Antibody Fv variants against a Geodermatophilus MPN domain protein

The target was the MPN domain-containing protein from Geodermatophilus sp. LHW52908, possibly a single domain of it.

Target sequence: MMMRPRQLQLPQSVLSHVVQHAERQGAGEVVGLLGGNEEGGRLVARCAVPLTNLAKGRVFIADPYEQFVGIQRLKRRGLELVGIYHSHPGGTPILSPADRVFAMDWNCVHLVVASQEVGRRLWRTGAWLTDSGALHPISVEVMADR

Starting Fv, numbered sequentially along each chain: VH: DVQLQESGPGLVKPSQSLSLTCSVTGYSSRTFNLLNWIRQFPGNKLEWMGYIVYYDYTEYNPSLKNRVSITRDTSKNQFFLKLNSVTAEDTARYYCTRVGISSEYWGQGTLVTVSA VL: DIVMTQSQKFMSTSVGDRVSITCKASQNIEEFVAWYQQKPGQSPKLLIYSADDRNTGVPDRFTGSGSGTDFTLTINNMKSEDLADYFCQQMTGPETTFGAGTKLELK

Backbone model:
Amino acid sequence: MMMRPRQLQLPQSVLSHVVQHAERQGAGEVVGLLGGNEEGGRLVARCAVPLTNLAKGRVFIADPYEQFVGIQRLKRRGLELVGIYHSHPGGTPILSPADRVFAMDWNCVHLVVASQEVGRRLWRTGAWLTDSGALHPISVEVMADR
Amino acid sequence: DVQLQESGPGLVKPSQSLSLTCSVTGYSSRTFNLLNWIRQFPGNKLEWMGYIVYYDYTEYNPSLKNRVSITRDTSKNQFFLKLNSVTAEDTARYYCTRVGISSEYWGQGTLVTVSA
Amino acid sequence: DIVMTQSQKFMSTSVGDRVSITCKASQNIEEFVAWYQQKPGQSPKLLIYSADDRNTGVPDRFTGSGSGTDFTLTINNMKSEDLADYFCQQMTGPETTFGAGTKLELK
């Protein structure tokens, strides 16, 4: 029987950084990296790395040079790329059809943060794991730091 | 292991179009890879021509003035360069490159000569 | 368009020397510079990214430094296998440009 992660553990400080990034962009989508490690069958985020979104509108295009550098810097810190996040301002925390195409090509967690109305402070999360070409919803456990 | 191989005609006449193919093996070209075309002139000067990433988003060197287009076929693990209205000054070794999650790969390059 | 200037086209050196190759950007590019090594008959190989981050597998005798407009690649304890062309590249936006290169030669 093969075990794979079924949960993303998301410290409050990391979620706050993701949300702050999303709030600064207003109605535009943001994108970034989640650095961390796998522990006991769970993926634990340890930091968020904001990236520039080159796209305007309904999809995201992470700046590819920032993405490369960000991933290398995570490795130098002893961290792995555990996920990629993006935002749905005024939307739901669910992958769009375009997001699902993107997510199927990556073997990492895909975290979506969403506010139901642009400018609202309440952000909700959804997460999916792609593994060997399969896309699986996973739970998000927001936890106290430390 | 990831390998890139450039292919195409080695000789092109002035005013025609140069078309090259980059074939990628050992990894899928559908992922969040940065795929570039870069050329090296006689005298070793390097020039970035453009890139393509996911959703077929492209960026091009403005000095090429819309003469260049880059496309891909993910079902074949290939991506393509087209350069229109070539002159002798387009004679160069053309490289395709791939920047992935952990590394940067270069093909061996293919020499293209523009001559009558 | 950001111009990357490598003012020295050739540098003479000896095995064991400390060699510094410079690159100047025409405007502030923060730390977004890479360095490449190209040996005869080979494709360029990434050595340094983000000014001072060494790529995997690159010996620690290669170090990068600088920010803003002035950047340096330093080779400590130069070895015969380090004789090559060296290029800098700016990576600040969608477009990217290379320096003209510096060729290391033996004295």
């Amino acid at each position: 029987m093969m075990m794979r992660p079924r949960q993303l553990q998301l410290p409050q400080s990391v979620l706050s950084h993701v949300v702050q990034h999303a709030e600064r962009q207003g109605a535009g989508e943001v994108v970034g990296l989640l650095g961390g490690n796998e522990e006991g069958g769970r993926l634990v985020a340890r930091c968020a790395v904001p990236l520039t979104n080159l796209a305007k509108g309904r999809v995201f295009i992470a700046d590819p040079y920032e993405q490369f550098v960000g991933i290398q810097r995570l490795k130098r810190r002893g961290l792995e790329l555990v996920g990629i996040y993006h935002s749905h301002p005024g939307g739901t925390p669910i992958l769009s059809p375009a997001d699902r195409v993107f997510a199927m090509d990556w073997n990492c967690v895909h975290l979506v943060v969403a506010s139901q109305e642009v400018g609202r402070r309440l952000w909700r999360t959804g997460a999916w794991l792609t593994d060997s070409g399969a896309l699986h919803p996973i739970s998000v456990e927001v936890m106290a730091d430390r | 292991d990831v390998q890139l191989q450039e292919s195409g005609p080695g000789l092109v006449k002035p005013s025609q179009s140069l078309s090259l193919t980059c074939s990628v093996t050992g990894y899928s070209s559908r992922t969040f890879n940065l795929l570039n075309w870069i050329r090296q002139f006689p005298g070793n000067k390097l020039e970035w021509m453009g890139y393509i990433v996911y959703y077929d988003y492209t960026e091009y060197n403005p000095s090429l003035k819309n003469r260049v287009s880059i496309t891909r076929d993910t079902s074949k693990n290939q991506f393509f360069l087209k350069l229109n209205s070539v002159t002798a000054e387009d004679t160069a070794r053309y490289y395709c490159t791939r920047v992935g999650i952990s590394s940067e790969y270069w093909g061996q390059g293919t020499l293209v000569t523009v001559s009558a | 368009d950001i111009v990357m200037t490598q003012s020295q086209k050739f540098m003479s050196t000896s095995v064991g020397d400390r060699v510094s190759i410079t690159c100047k950007a025409s405007q502030n590019i923060e730390e977004f510079v890479a360095w490449y090594q190209q040996k005869p008959g080979q494709s360029p190989k990434l050595l340094i990214y983000s000014a001072d981050d060494r790529n995997t597998g690159v010996p620690d005798r290669f170090t990068g430094s600088g920010s803003g407009t002035d950047f340096t690649l330093t080779i400590n304890n130069m070895k015969s296998e380090d004789l090559a062309d060296y290029f800098c590249q700016q990576m600040t936006g969608p477009e990217t440009t290379f320096g003209a290169g510096t060729k290391l030669e033996l004295k």

All structures and binding changes here were computed predictions, not laboratory measurements.

For heavy-chain G100D, in CDR-H3, the predicted change in binding was an increase. Glycine and aspartate alike only grazed target F68, so the contacts did not explain the gain. The substitution was carried forward.

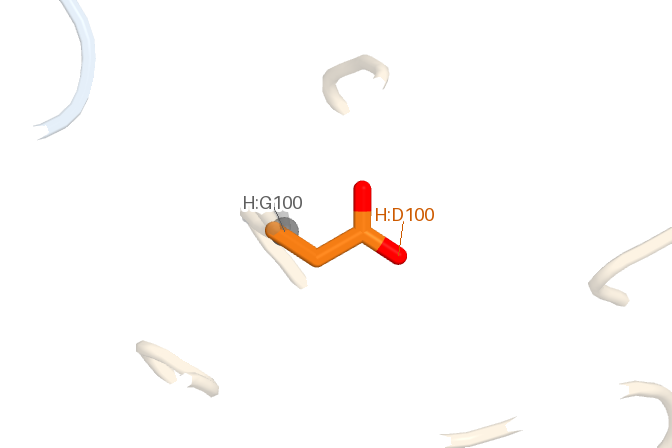
Heavy-chain G100D, with the old side chain gray and the new one orange; target residues, blue in these close-ups, are too distant to appear. These views use one predicted model apiece and draw its polar contacts as dashes; the text counts only contacts that most of the models share.

Heavy-chain Y54H with light-chain Y49H left the Fv a weaker predicted binder than the best design so far. In CDR-H2, Y54 had lain against target F60, I61 and F102 and hydrogen-bonded to the A62 backbone, whereas histidine merely brushed target D105. In the light-chain framework, H49 kept target F68 and Q72 but lost V69. Either smaller ring could have been responsible.

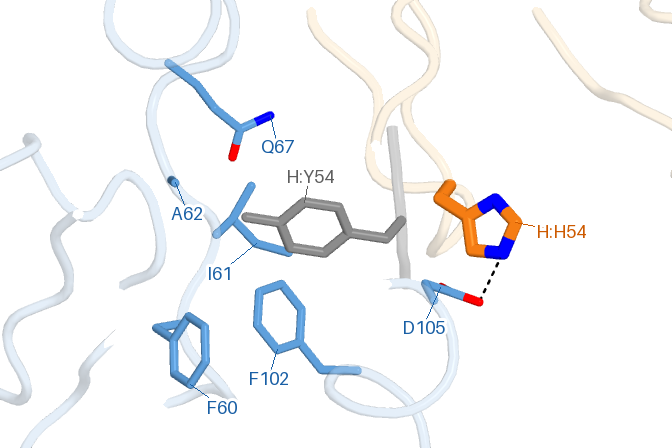
Heavy-chain Y54H with target F60, I61, A62, Q67, F102 and D105.

With heavy-chain Y54H and I101L, predicted binding worsened sharply. H54 touched target F102 and hydrogen-bonded to D105, but gave up F60, I61 and A62. In CDR-H3, L101 kept target I71 and the backbone hydrogen bond to Q72, reached L81 and lost the bond to K75. Neither substitution was kept.

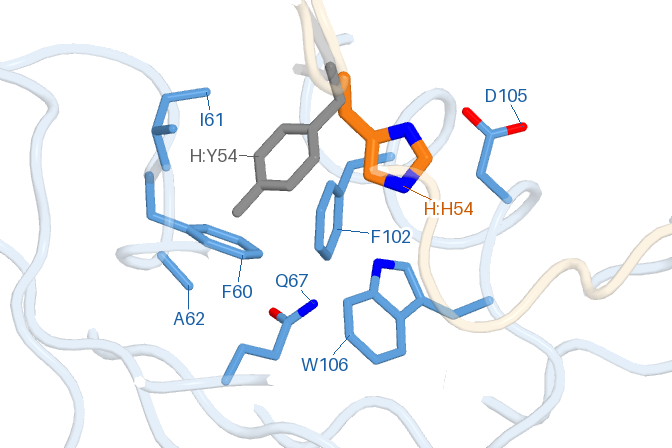
Heavy-chain Y54H with target F60, I61, A62, F102, D105 and W106.

For heavy-chain Y54H alone, the computed change was a large decrease in binding. Histidine again sat by target F102 and D105, away from F60, I61 and A62, and light-chain S50 lost its hydrogen bond to target R73. Y54H thus sufficed for a large loss in this background, probably because the new polar contact did not make up for leaving the hydrophobic patch around target I61.

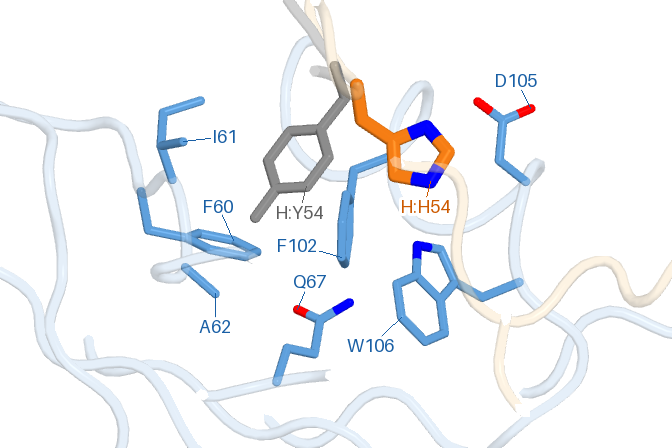
Heavy-chain Y54H on its own, with target F60, I61, A62, F102 and D105.

Heavy-chain E104F with light-chain Y49D gave a weaker binder in the model. F104, in CDR-H3, rested against target F68, which glutamate had only skimmed. However, light-chain Y49 had covered target F68, V69 and Q72, while aspartate scarcely reached Q72. A short, charged side chain plausibly suited this largely nonpolar helix face poorly, though the two effects were not separated.

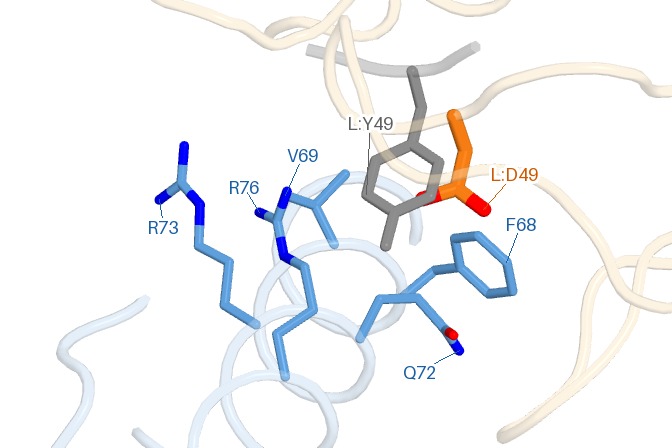
Light-chain Y49D with target F68, V69, Q72, R73 and R76.

On heavy-chain Y51D and Y57F, both in CDR-H2, the predicted verdict was much worse binding. Y51 had contacted target P64, and Y57 target L54 and I61. The variant could not be placed reliably on the target, so its contacts were unknown. Putting a charge beside proline seemed more disruptive than removing a hydroxyl, but that was only an inference.

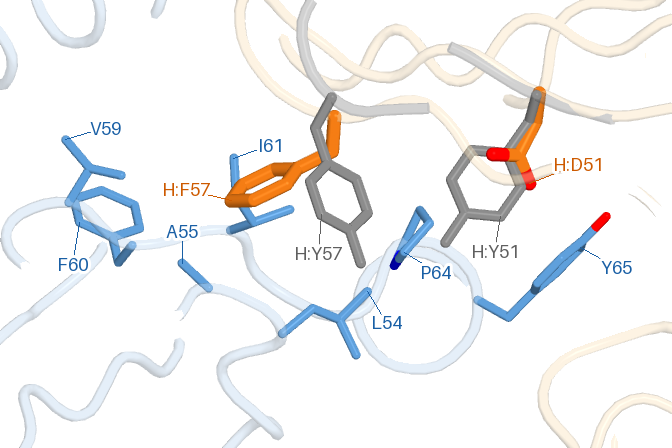
Heavy-chain Y57F and Y51D, laid onto the earlier design's pose, with target L54, I61, P64 and Y65.

For heavy-chain F32K with light-chain R54K, the modelled change in binding was a decrease. F32, in CDR-H1, had nestled against target Q67, I71 and W106. Lysine kept W106 and formed a salt bridge to D105, but left the other two. In CDR-L2, K54 lacked the backbone hydrogen bond that arginine had made to target R76. The new charge pair apparently did not offset these losses.

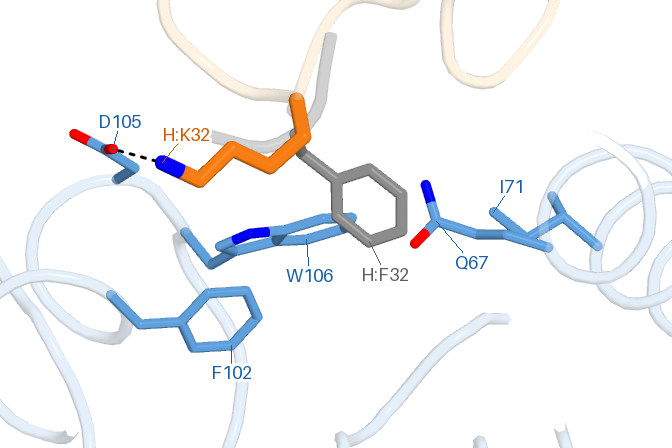
Heavy-chain F32K with target Q67, I71, F102, D105 and W106.

Heavy-chain F32Y with light-chain S50F made the Fv a poorer predicted binder. Y32 held no lasting contact with the target, losing Q67, I71 and W106. In CDR-L2, F50 exchanged serine's hydrogen bond to target R73 for packing against V69, R73 and R76. Several other contacts shifted too, suggesting that the added bulk had altered how the Fv sat.

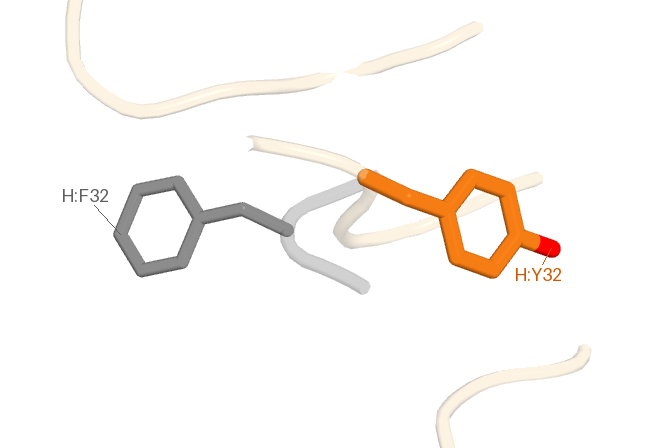
Heavy-chain F32Y, with the old binder laid onto the new pose and no target residue near enough to draw.

With heavy-chain V99L and light-chain G93P, predicted binding improved. The longer leucine in CDR-H3 retained valine's contact with target F68 and added Y65. In CDR-L3, proline met target L54 and D63, where glycine had made no consistent contact. Both added nonpolar surface, and proline may have stiffened its loop, but neither could be credited alone. Both were carried forward with heavy-chain G100D.

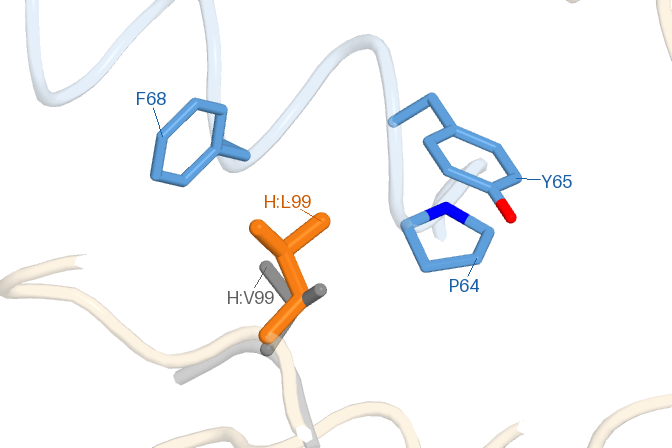
Heavy-chain V99L with target P64, Y65 and F68.

For heavy-chain Y57H, the expected change in binding was a decrease. Tyrosine had spanned target L54 and I61, while histidine reached only I61, and heavy-chain V53 came away from target P64. The smaller, more polar ring probably covered these aliphatic loop residues less well.

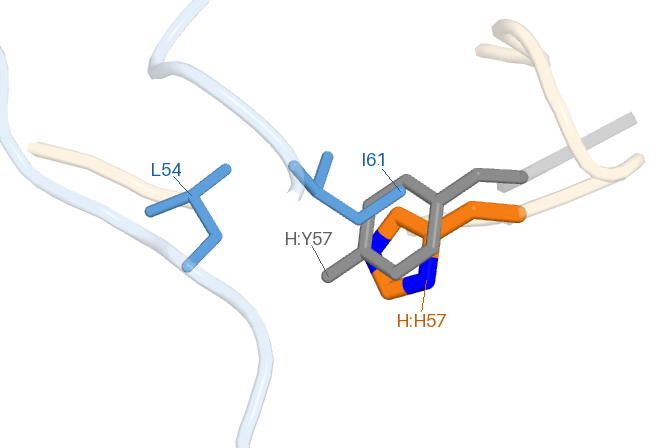
Heavy-chain Y57H with target L54 and I61.

Heavy-chain T31S, in CDR-H1, left the Fv about as good a predicted binder as the best design so far. Threonine had lightly touched target D105 and W106. Serine sat closer against both and reached F102, while heavy-chain Y55 lost target V101. The methyl group seemed to matter little, and the substitution was not kept.

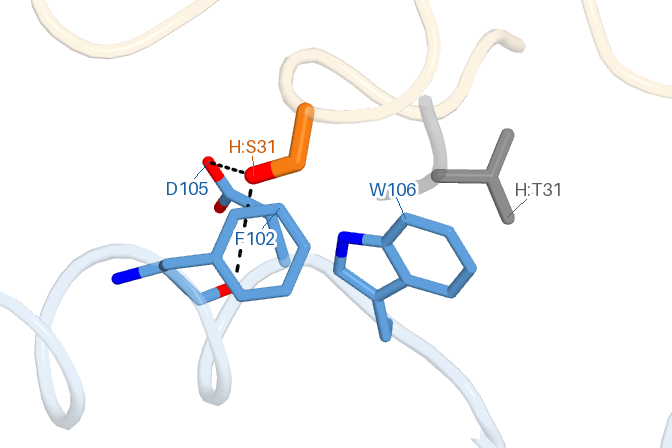
Heavy-chain T31S, with the old binder laid onto the new pose, beside target F102, D105 and W106.

On heavy-chain Y51I with light-chain Y49M, the computed verdict was that binding worsened greatly. I51 still contacted target P64. M49 retained target F68 and Q72 but lost V69 and tyrosine's hydrogen bond to R76. Heavy-chain F32 and L34 also slipped off target P64 and Y65, respectively. Hydrophobicity alone apparently could not replace the aromatic shape at one or both sites.

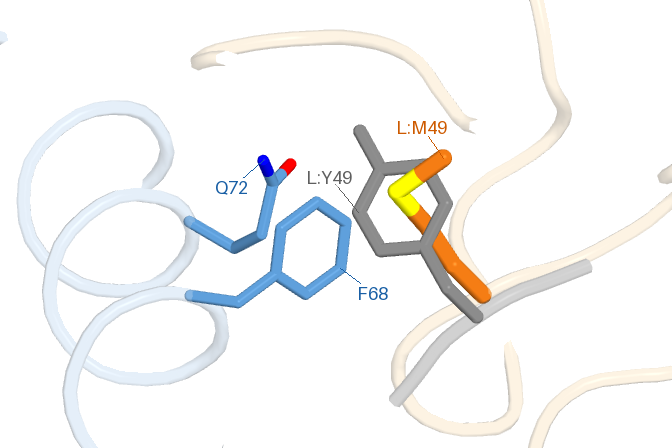
Light-chain Y49M, with the old binder laid onto the new pose, beside target F68 and Q72.

For heavy-chain F32Y with L34Q, both in CDR-H1, the predicted change in binding was a decrease. This time Y32 preserved phenylalanine's contacts, now target P64, Q67 and W106. Q34 kept target P64 but lost leucine's contact with Y65. That pointed to a polar amide fitting badly beside these rings, although a cost from the tyrosine could not be excluded.

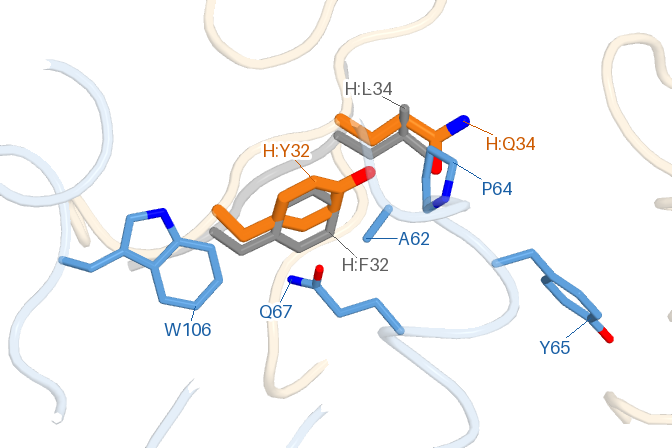
Heavy-chain F32Y and L34Q with target A62, P64, Y65, Q67 and W106.

Heavy-chain Y54H with light-chain F32R made the Fv a stronger predicted binder. In CDR-L1, phenylalanine had not engaged the target consistently, whereas arginine formed salt bridges with target D63 and E66. Here H54 stayed against target I61 and F102, hydrogen-bonding to the backbone of F60 in place of A62. Given histidine's earlier results, arginine was the likelier source of the gain, but it was never tested alone and the background had changed. Both substitutions were kept.

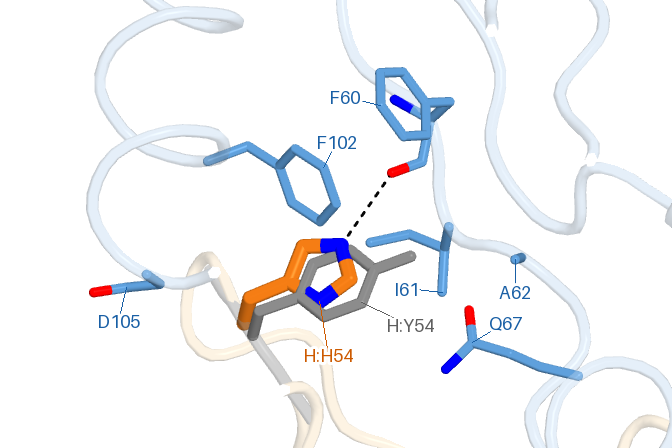
Heavy-chain Y54H, from the variant with light-chain F32R, with target F60, I61, A62 and F102.

That variant was the best overall, carrying heavy-chain Y54H, V99L and G100D and light-chain F32R and G93P. It was predicted to bind far better than the starting Fv, with a confidently modelled interface.

Final sequence: VH: DVQLQESGPGLVKPSQSLSLTCSVTGYSSRTFNLLNWIRQFPGNKLEWMGYIVHYDYTEYNPSLKNRVSITRDTSKNQFFLKLNSVTAEDTARYYCTRLDISSEYWGQGTLVTVSA VL: DIVMTQSQKFMSTSVGDRVSITCKASQNIEERVAWYQQKPGQSPKLLIYSADDRNTGVPDRFTGSGSGTDFTLTINNMKSEDLADYFCQQMTPPETTFGAGTKLELK

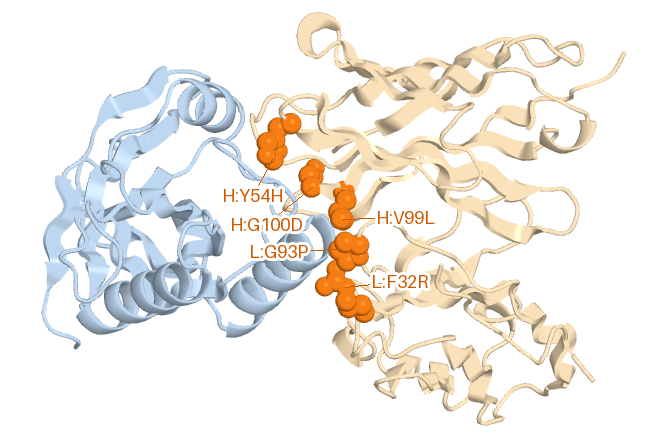
The whole final complex, with the target pale blue, the binder pale orange and side chains differing from the start as orange spheres.

The predictions favored nonpolar cover for the target helix bearing P64, Y65, F68, V69 and I71, supplied by aromatics at heavy-chain 32 and 51 and light-chain 49, and aliphatics at heavy-chain 34, 99 and 101. Around target I61 and F102, they favored rings at heavy-chain 54, 55 and 57, with histidine at 54 tolerated only in the variant where it stayed on I61. Light-chain P93 added cover at target L54.

Charges were favored opposite complementary ones: light-chain R32 by target D63 and E66, with the unvaried light-chain D53 by target R73 and R76 and heavy-chain R30 by target D105. Aspartate was also preferred to glycine at heavy-chain 100, for no clear reason. The predictions argued against replacing the tyrosines at heavy-chain 51 and 57 or light-chain 49, and against trading hydrophobic cover for polar contacts, although much of that evidence came from paired substitutions.